Student: The target is Cyanovirin-N domain-containing protein from Mortierella sp. NVP85.

Target sequence: MSFQLSSTDIHLVDGHILTASCEGGGGWHHATLDLNDFLGNKDGVFDVHSANFSHTAESVSIIVSQDKVTLVASLRKWDGSLNPTQHLDLSKYIVNDSGALRSVVYASPTGSAAALLGRVLRVHDPPSA

Starting minibinder: NNSLGDVKVIQYMEDGVLWLRIIFPKMTDEDRKEMKEFLDKRGLEFYFEGNDLYIRLRKKKKQ

A model of the two together, with the target as the first chain:
């Protein structure tokens, strides 16, 4: 589900920390998610399987609407030039999980596919509370 | 040492049914078998399309 529909005061801190007040458990919770933990820059384009995008980004901002939350930045390419005005729809990769912001991009563990599925299902199909 | 690679998970709703699409950059036949066994034990409806796994989640009632 789109996290912005259950969140208010959505903004970035320091150009990479997504911050909001998120609804959960009958109340509102201050939530943060460091986008550098799962977003990177692959030759001037956002990469959702990487990290530290803000280290090579300029003019970072977000645009919030009912339909989506868009991350906007100019991203430095391998040749040193800036690729201007790149966009990423954050609502596709972030959920409000009972008042906490969580990414939906997972690094699989070494070992079993079942362990990965267990982690994914705990987030996306949690037991009823 | 990431045997399945970094997976992407998309949760969406279609006709009142909640789905989970898991996109695997790589997956062996052994991984597929293990996932099938895991999901069968949980009684979840699922199917594969290439390296994508689709899981039908139980719709949670407002209670």
């Amino acid at each position: 589900m789109s996290f912005q529909l259950s969140s208010t005061d959505i903004h970035l801190v320091d150009g990479h920390i997504l911050t909001a007040s998120c609804e959960g458990g009958g109340g509102w919770h201050h939530a943060t998610l460091d986008l550098n933990d799962f977003l990177g820059n692959k030759d001037g384009v956002f990469d959702v399987h990487s990290a530290n995008f803000s280290h090579t980004a300029e003019s970072v901002s977000i645009i919030v609407s009912q339909d989506k939350v868009t991350l906007v930045a100019s991203l430095r390419k391998w040749d040193g030039s800036l690729n201007p005005t790149q966009h990423l729809d954050l609502s596709k990769y972030i959920v409000n999980d009972s008042g906490a912001l969580r990414s939906v991009v997972y690094a699989s563990p070494t070992g079993s596919a079942a362990a990965l599925l267990g982690r994914v299902l705990r987030v996306h199909d949690p037991p009823s509370a | 040492n990431n045997s399945l690679g970094d997976v992407k998970v998309i949760q969406y709703m279609e006709d009142g049914v909640l789905w989970l699409r898991i996109i695997f950059p790589k997956m062996t036949d052994e991984d597929r078998k293990e996932m099938k066994e895991f999901l069968d034990k949980r009684g979840l409806e699922f199917y594969f399309e290439g390296n994508d796994l689709y899981i039908r989640l139980r719709k949670k009632k407002k209670q």

All the structures and mutation effects here come from computed predictions, not measurements.

What happens in the first trial, V9W in the binder's first strand?

Tutor: It is predicted to diminish binding. V9 makes a backbone hydrogen bond with target V104 and rests against target Y106, V120 and H124. With tryptophan, the binder cannot be placed reliably, perhaps because the large ring crowds that space. The starting design stays the running best.

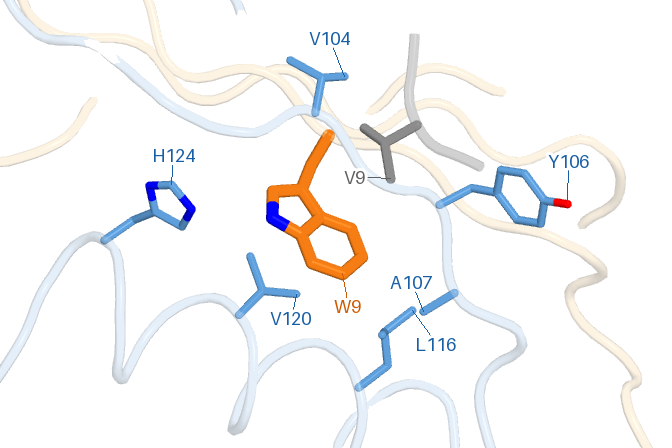
V9W near target V104, Y106, A107, L116, V120 and H124, with the old side chain gray, the new one orange and target residues blue. These views use one predicted model apiece and draw its polar contacts as dashes; the text goes by what most predictions agree on, which may be fewer bonds.

Student: What about L39W, in the first helix?

Tutor: The modelled interaction gets weaker. L39 lies against L117 on a target helix, whereas the tryptophan variant has no dependable placement. The larger side chain may not fit where the two leucines meet.

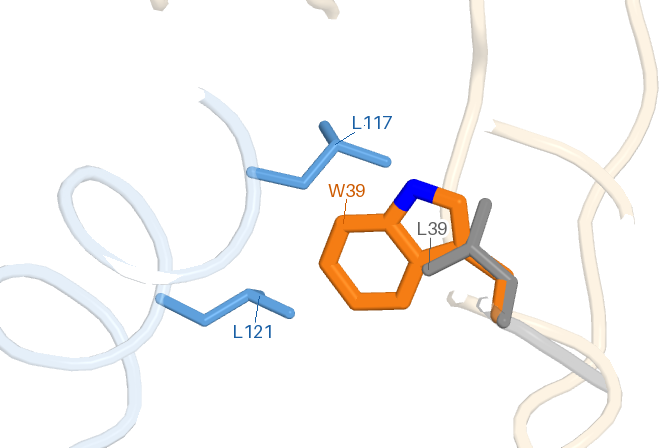
L39W overlaid on the earlier pose, with target L117 and L121.

Student: How does D6G+E34L fare, changing a loop and the first helix?

Tutor: It is a predicted loss. Binder D6 touches target H49 and A107, while E34 hydrogen-bonds to target S112 and the backbone of A114. Glycine removes a side chain and leucine cannot make those bonds, but the variant's position is uncertain and neither mutation can be singled out.

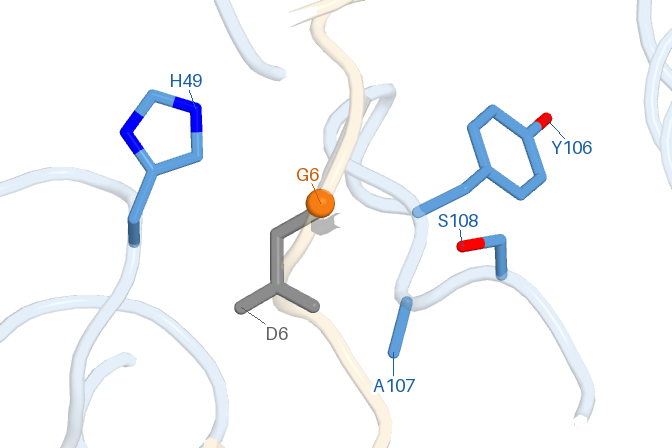
D6G overlaid on the earlier pose, with target H49, Y106, A107 and S108.

Student: And L53Y, in the fourth strand?

Tutor: That is expected to hurt. L53 also meets target L117, and no clear docking emerges with tyrosine. A bulkier ring with a polar tip probably suits this hydrophobic spot less well.

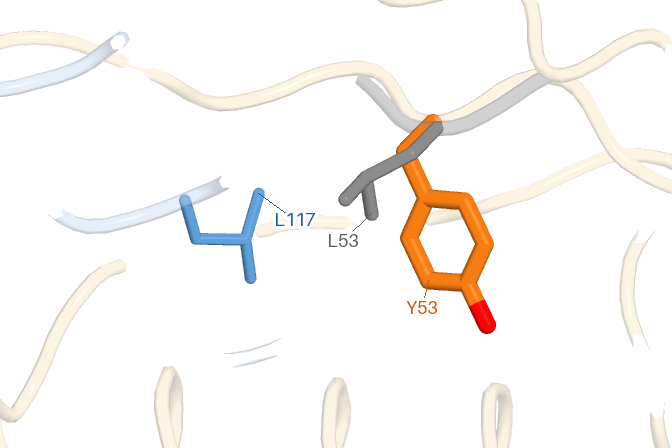
L53Y overlaid on the earlier pose, with target L117.

Student: What does E34P do?

Tutor: Predicted binding is weaker, and the arrangement of the complex becomes uncertain. Proline cannot reproduce glutamate's hydrogen bonds to target S112 and A114, and it may also distort the binder's helix.

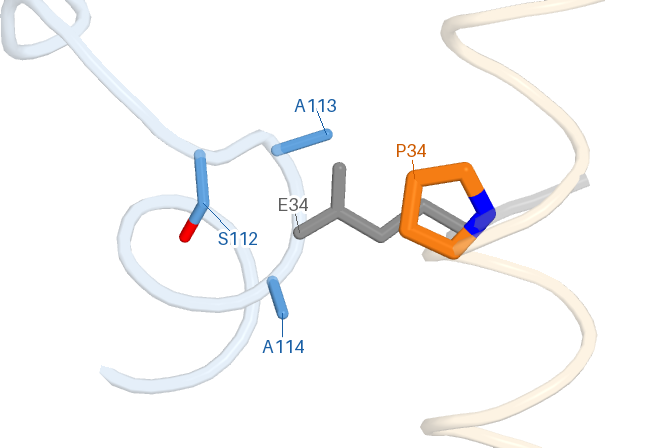
E34P overlaid on the earlier pose, with target S112, A113 and A114.

Student: What about Q11L+L44Y, in the first strand and a loop?

Tutor: The pair is predicted to boost binding and becomes the running best. Q11 hydrogen-bonds to target H124; L11 instead lies against target D37, F38 and H124 and pairs its backbone with target S103. Y44 keeps leucine's contact with target L121 and adds a hydrogen bond to target D125, as befits a ring bearing a hydroxyl.

The binder also shifts, so that its V7 and V9 pair with target A107 and V105 rather than Y106 and V104. This trial cannot divide the credit between the mutations.

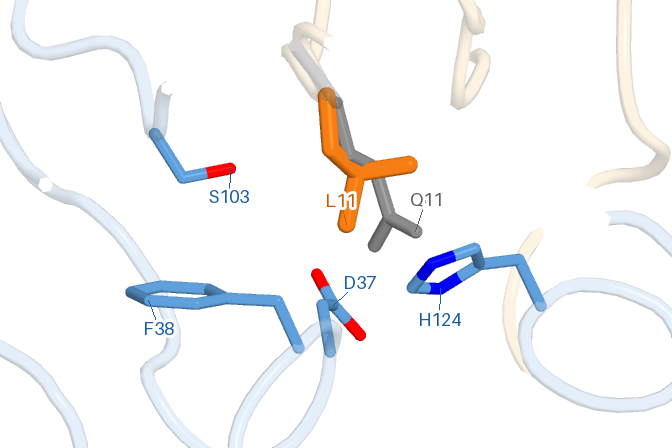
Q11L with the old binder overlaid on the new pose, beside target D37, F38, S103 and H124.

Student: With both carried forward, how does L11T fare?

Tutor: The modelled interaction gets weaker. Threonine only grazes target H124, giving up leucine's contacts with target D37 and F38 and the pairing with S103. The salt bridge from binder K60 to target D34 goes too. A longer hydrophobic side chain may help hold this part of the strand in place.

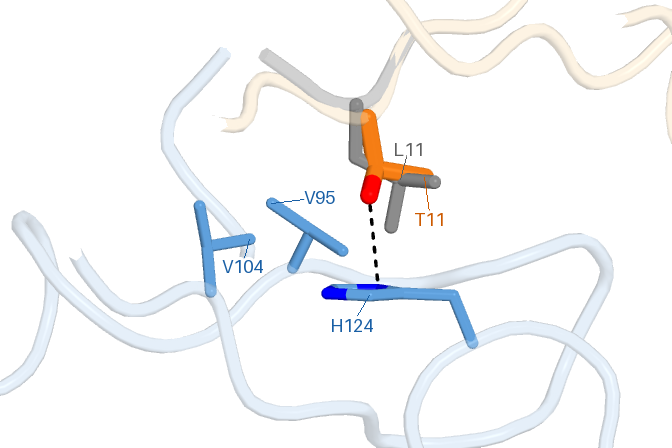
L11T with the old binder overlaid on the new pose, beside target V95, V104 and H124.

Student: And L18A, in the second strand?

Tutor: It is expected to hurt. L18 only brushes target D37 and H124, yet the alanine variant cannot be docked with confidence. Those contacts don't explain the result; leucine may support the binder's own fold.

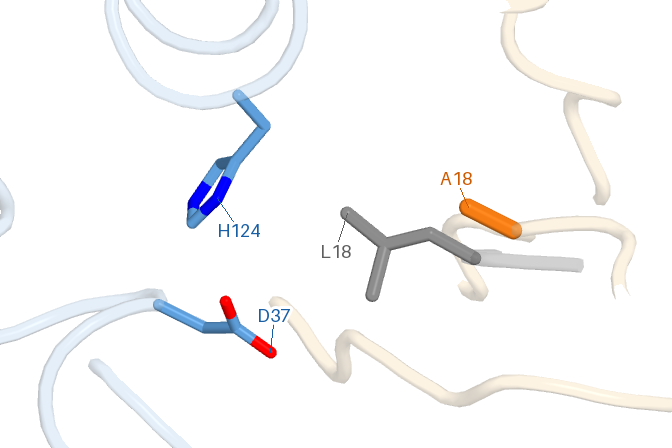
L18A with target D37 and H124.

Student: What comes of I10V+R58V, in the first strand and a loop near the C-terminus?

Tutor: A predicted loss, with no reliable placement. I10 touches target R102 and V104, and R58 forms a salt bridge with target D125. Valine shortens the former and removes the latter's charge, so either could be responsible.

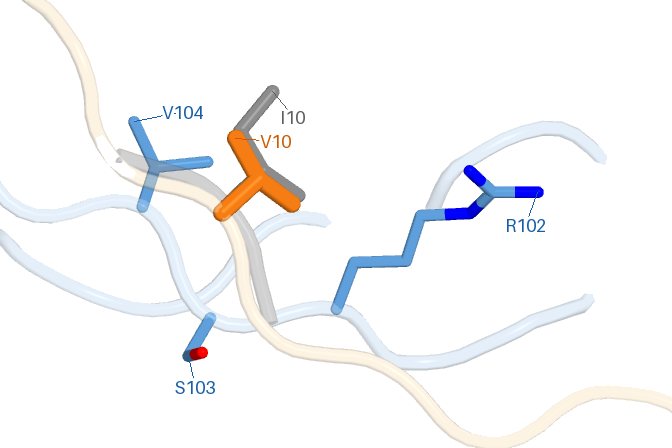
I10V with target R102, S103 and V104.

Student: How about N2H+L11K?

Tutor: Predicted binding is weaker, and the binder's position is unclear. N2, in the opening loop, has no consistent contact with the target. L11 has its contacts around target F38 and H124, which makes lysine the likelier cause, though the pair cannot establish that.

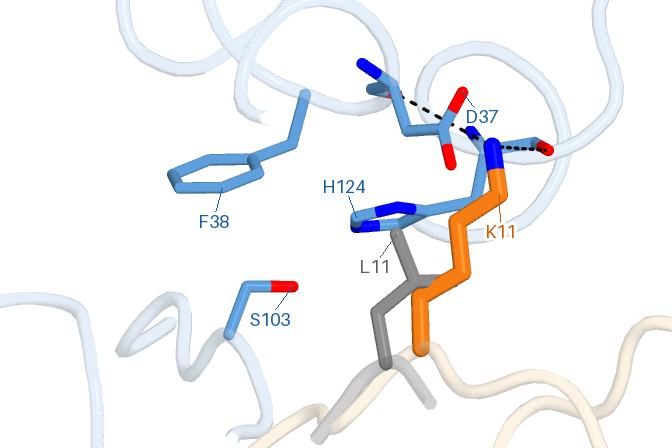
L11K, from N2H+L11K, with target D37, F38, S103 and H124.

Student: And L11K alone?

Tutor: It too is predicted to diminish binding, again leaving the docking uncertain, so a loss does not require N2H. Although acidic target D37 is nearby, the site seems to prefer leucine's nonpolar surface to a positive charge.

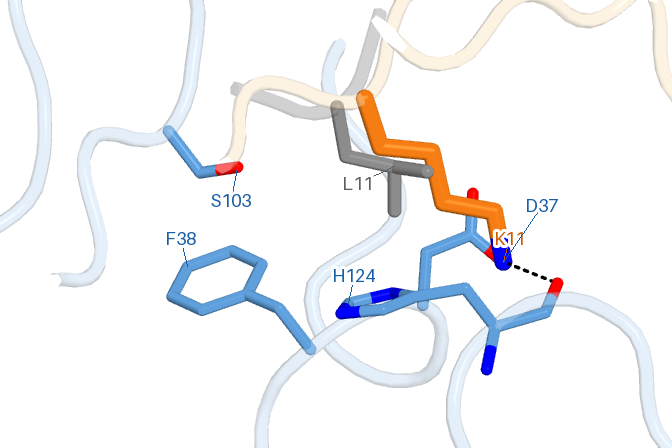
L11K alone, with target D37, F38, S103 and H124.

Student: What does V9I do?

Tutor: The modelled interaction gets stronger, and V9I joins the running best. The backbone bond to target V105 persists, while valine's contact with target V120 drops away. Elsewhere, binder L4 gains target L116, and binder L20 and K60 lose contacts with target H124 and D37. These changes offer no clear explanation. Isoleucine may add a little hydrophobic bulk without tryptophan's crowding, though V9W was judged before the binder shifted.

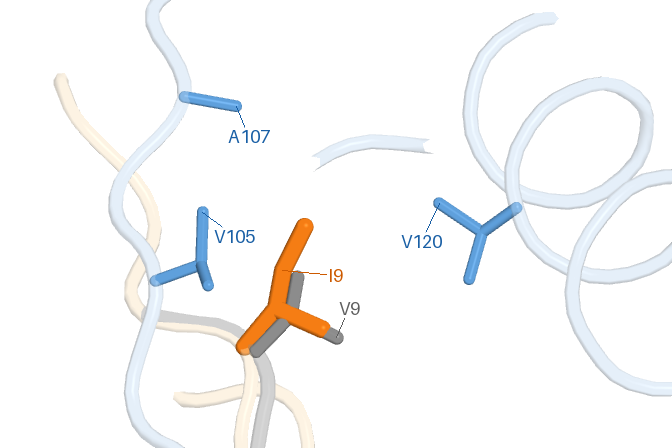
V9I with target V105, A107 and V120.

Student: How does L11K fare with I9 in place?

Tutor: It is a large predicted loss. L11 contacts target D37 and H124 and pairs with S103, but K11 merely skims S103 and H124, with no salt bridge to D37. The backbone bonds go as well, which suggests that strand pairing here depends on how the side chain fits.

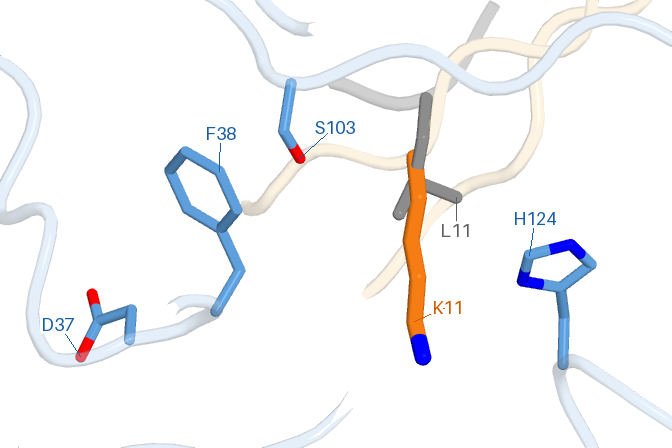
L11K with target D37, F38, S103 and H124.

Student: What about I22L, in the second strand?

Tutor: It is expected to help, and it is carried forward. I22 only grazes target L117, and L22 lightly brushes both L116 and L117. Binder L20 regains target H124, while binder L4 and V7 lose packing against target L116 and A107. The contacts leave the gain unexplained; leucine's shape may settle the binder better against the target helix.

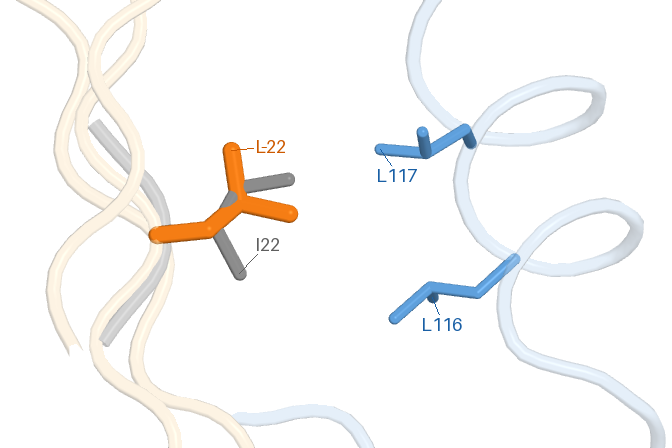
I22L with target L116 and L117.

Student: And L20M+F38L, in the binder's second strand and first helix?

Tutor: Predicted binding is weaker. M20 keeps leucine's contacts with target V120 and H124. Binder F38 covers target A114, L117 and G118, but L38 reaches only L117, and binder F24 loses target L116. A broad ring plausibly suits the surface left open by small alanine and glycine, although L20M may share the blame.

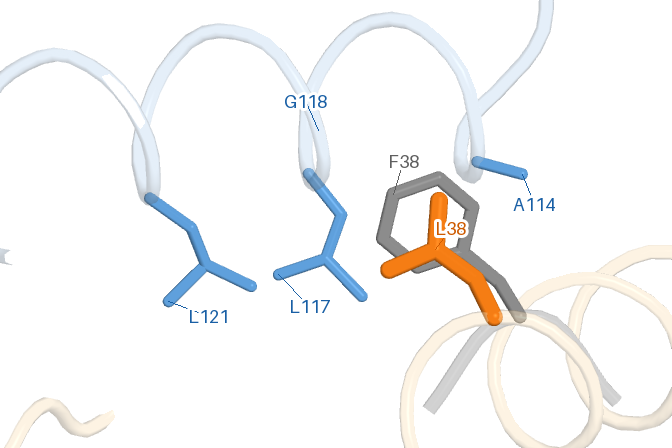
Binder F38L with target A114, L117, G118 and L121.

Student: What happens with Y44Q+I55E, in a loop and the fourth strand?

Tutor: The modelled interaction gets much weaker. Q44 still hydrogen-bonds to target D125 but lacks tyrosine's contact with target L121. E55, like I55, makes only marginal contact with target L117 and L121, and binder K61 loses its salt bridges to target D34 and D37. Removing the ring or putting a charge near those leucines could each be costly.

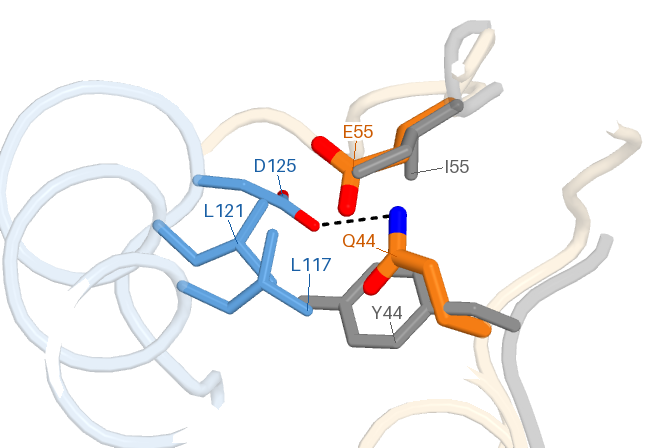
Y44Q+I55E with target L117, L121 and D125.

Student: How about L11A+I55A?

Tutor: That is expected to hurt greatly, and no trustworthy placement remains. L11 touches target D37 and pairs with S103, while I55 sits at the edge of target L117 and L121. Alanine strips hydrophobic bulk from both positions, possibly affecting the fold as well, but their shares cannot be separated.

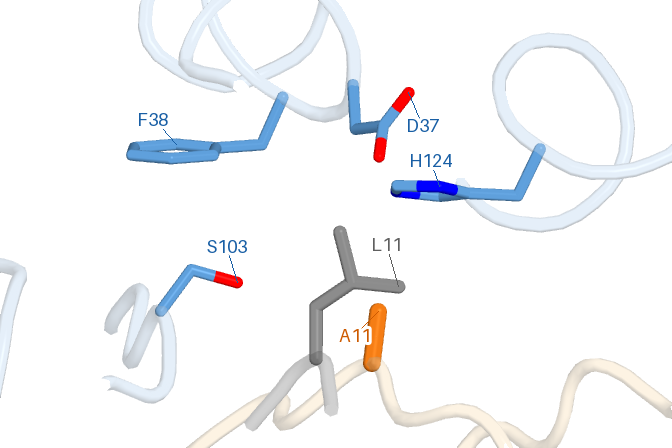
L11A with target D37, F38, S103 and H124.

Student: And I9T?

Tutor: Predicted binding is far weaker. I9 both pairs with and leans against target V105, whereas the threonine variant has no well-defined docking. Threonine is branched like valine and isoleucine, so its polar hydroxyl is a likely culprit.

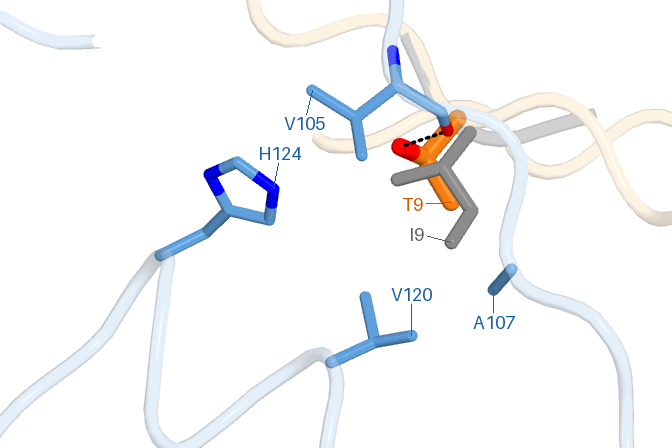
I9T with target V105, A107, V120 and H124.

Student: Which design is best overall?

Tutor: The one carrying V9I+Q11L+I22L+L44Y. Its predicted binding is far stronger than the starting design's, and its interface is modelled with confidence.

Final sequence: NNSLGDVKIILYMEDGVLWLRLIFPKMTDEDRKEMKEFLDKRGYEFYFEGNDLYIRLRKKKKQ

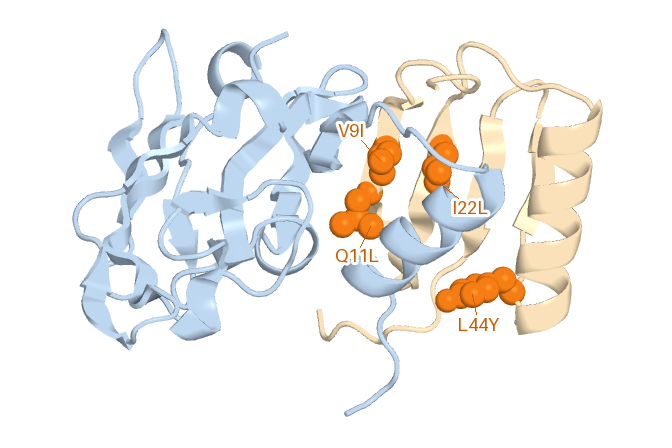
The whole final complex, with the target pale blue, the binder pale orange and side chains that differ from the start as orange spheres.

Student: So what does this target want from a binder?

Tutor: The predictions favor a strand that pairs with the target's own, joining binder V7, I9 and L11 to target A107, V105 and S103. Medium-sized hydrophobic side chains do best there among those tried: isoleucine at 9 and leucine at 11.

They also favor a hydrophobic cover for the target helix. Binder M35, F38, L39 and L53 surround target L117, with L22 at the margin, while binder F24 meets target L116 and L20 meets target V120 and H124.

Polar contacts border this patch in the best model. Binder E34 hydrogen-bonds to target S112 and A114, and Y44 both touches target L121 and bonds to D125. Binder R58, K59 and K61 supply positive charges for target D125, D37 and D34, though no trial isolates their value.

The predictions argue against bulky aromatics at binder positions 9, 39 and 53, threonine at 9 or 11, lysine at 11, proline at 34 and alanine at 18. Less certainly, since the evidence comes from paired mutations, they favor keeping the rings at 38 and 44, isoleucine at 55 and arginine at 58.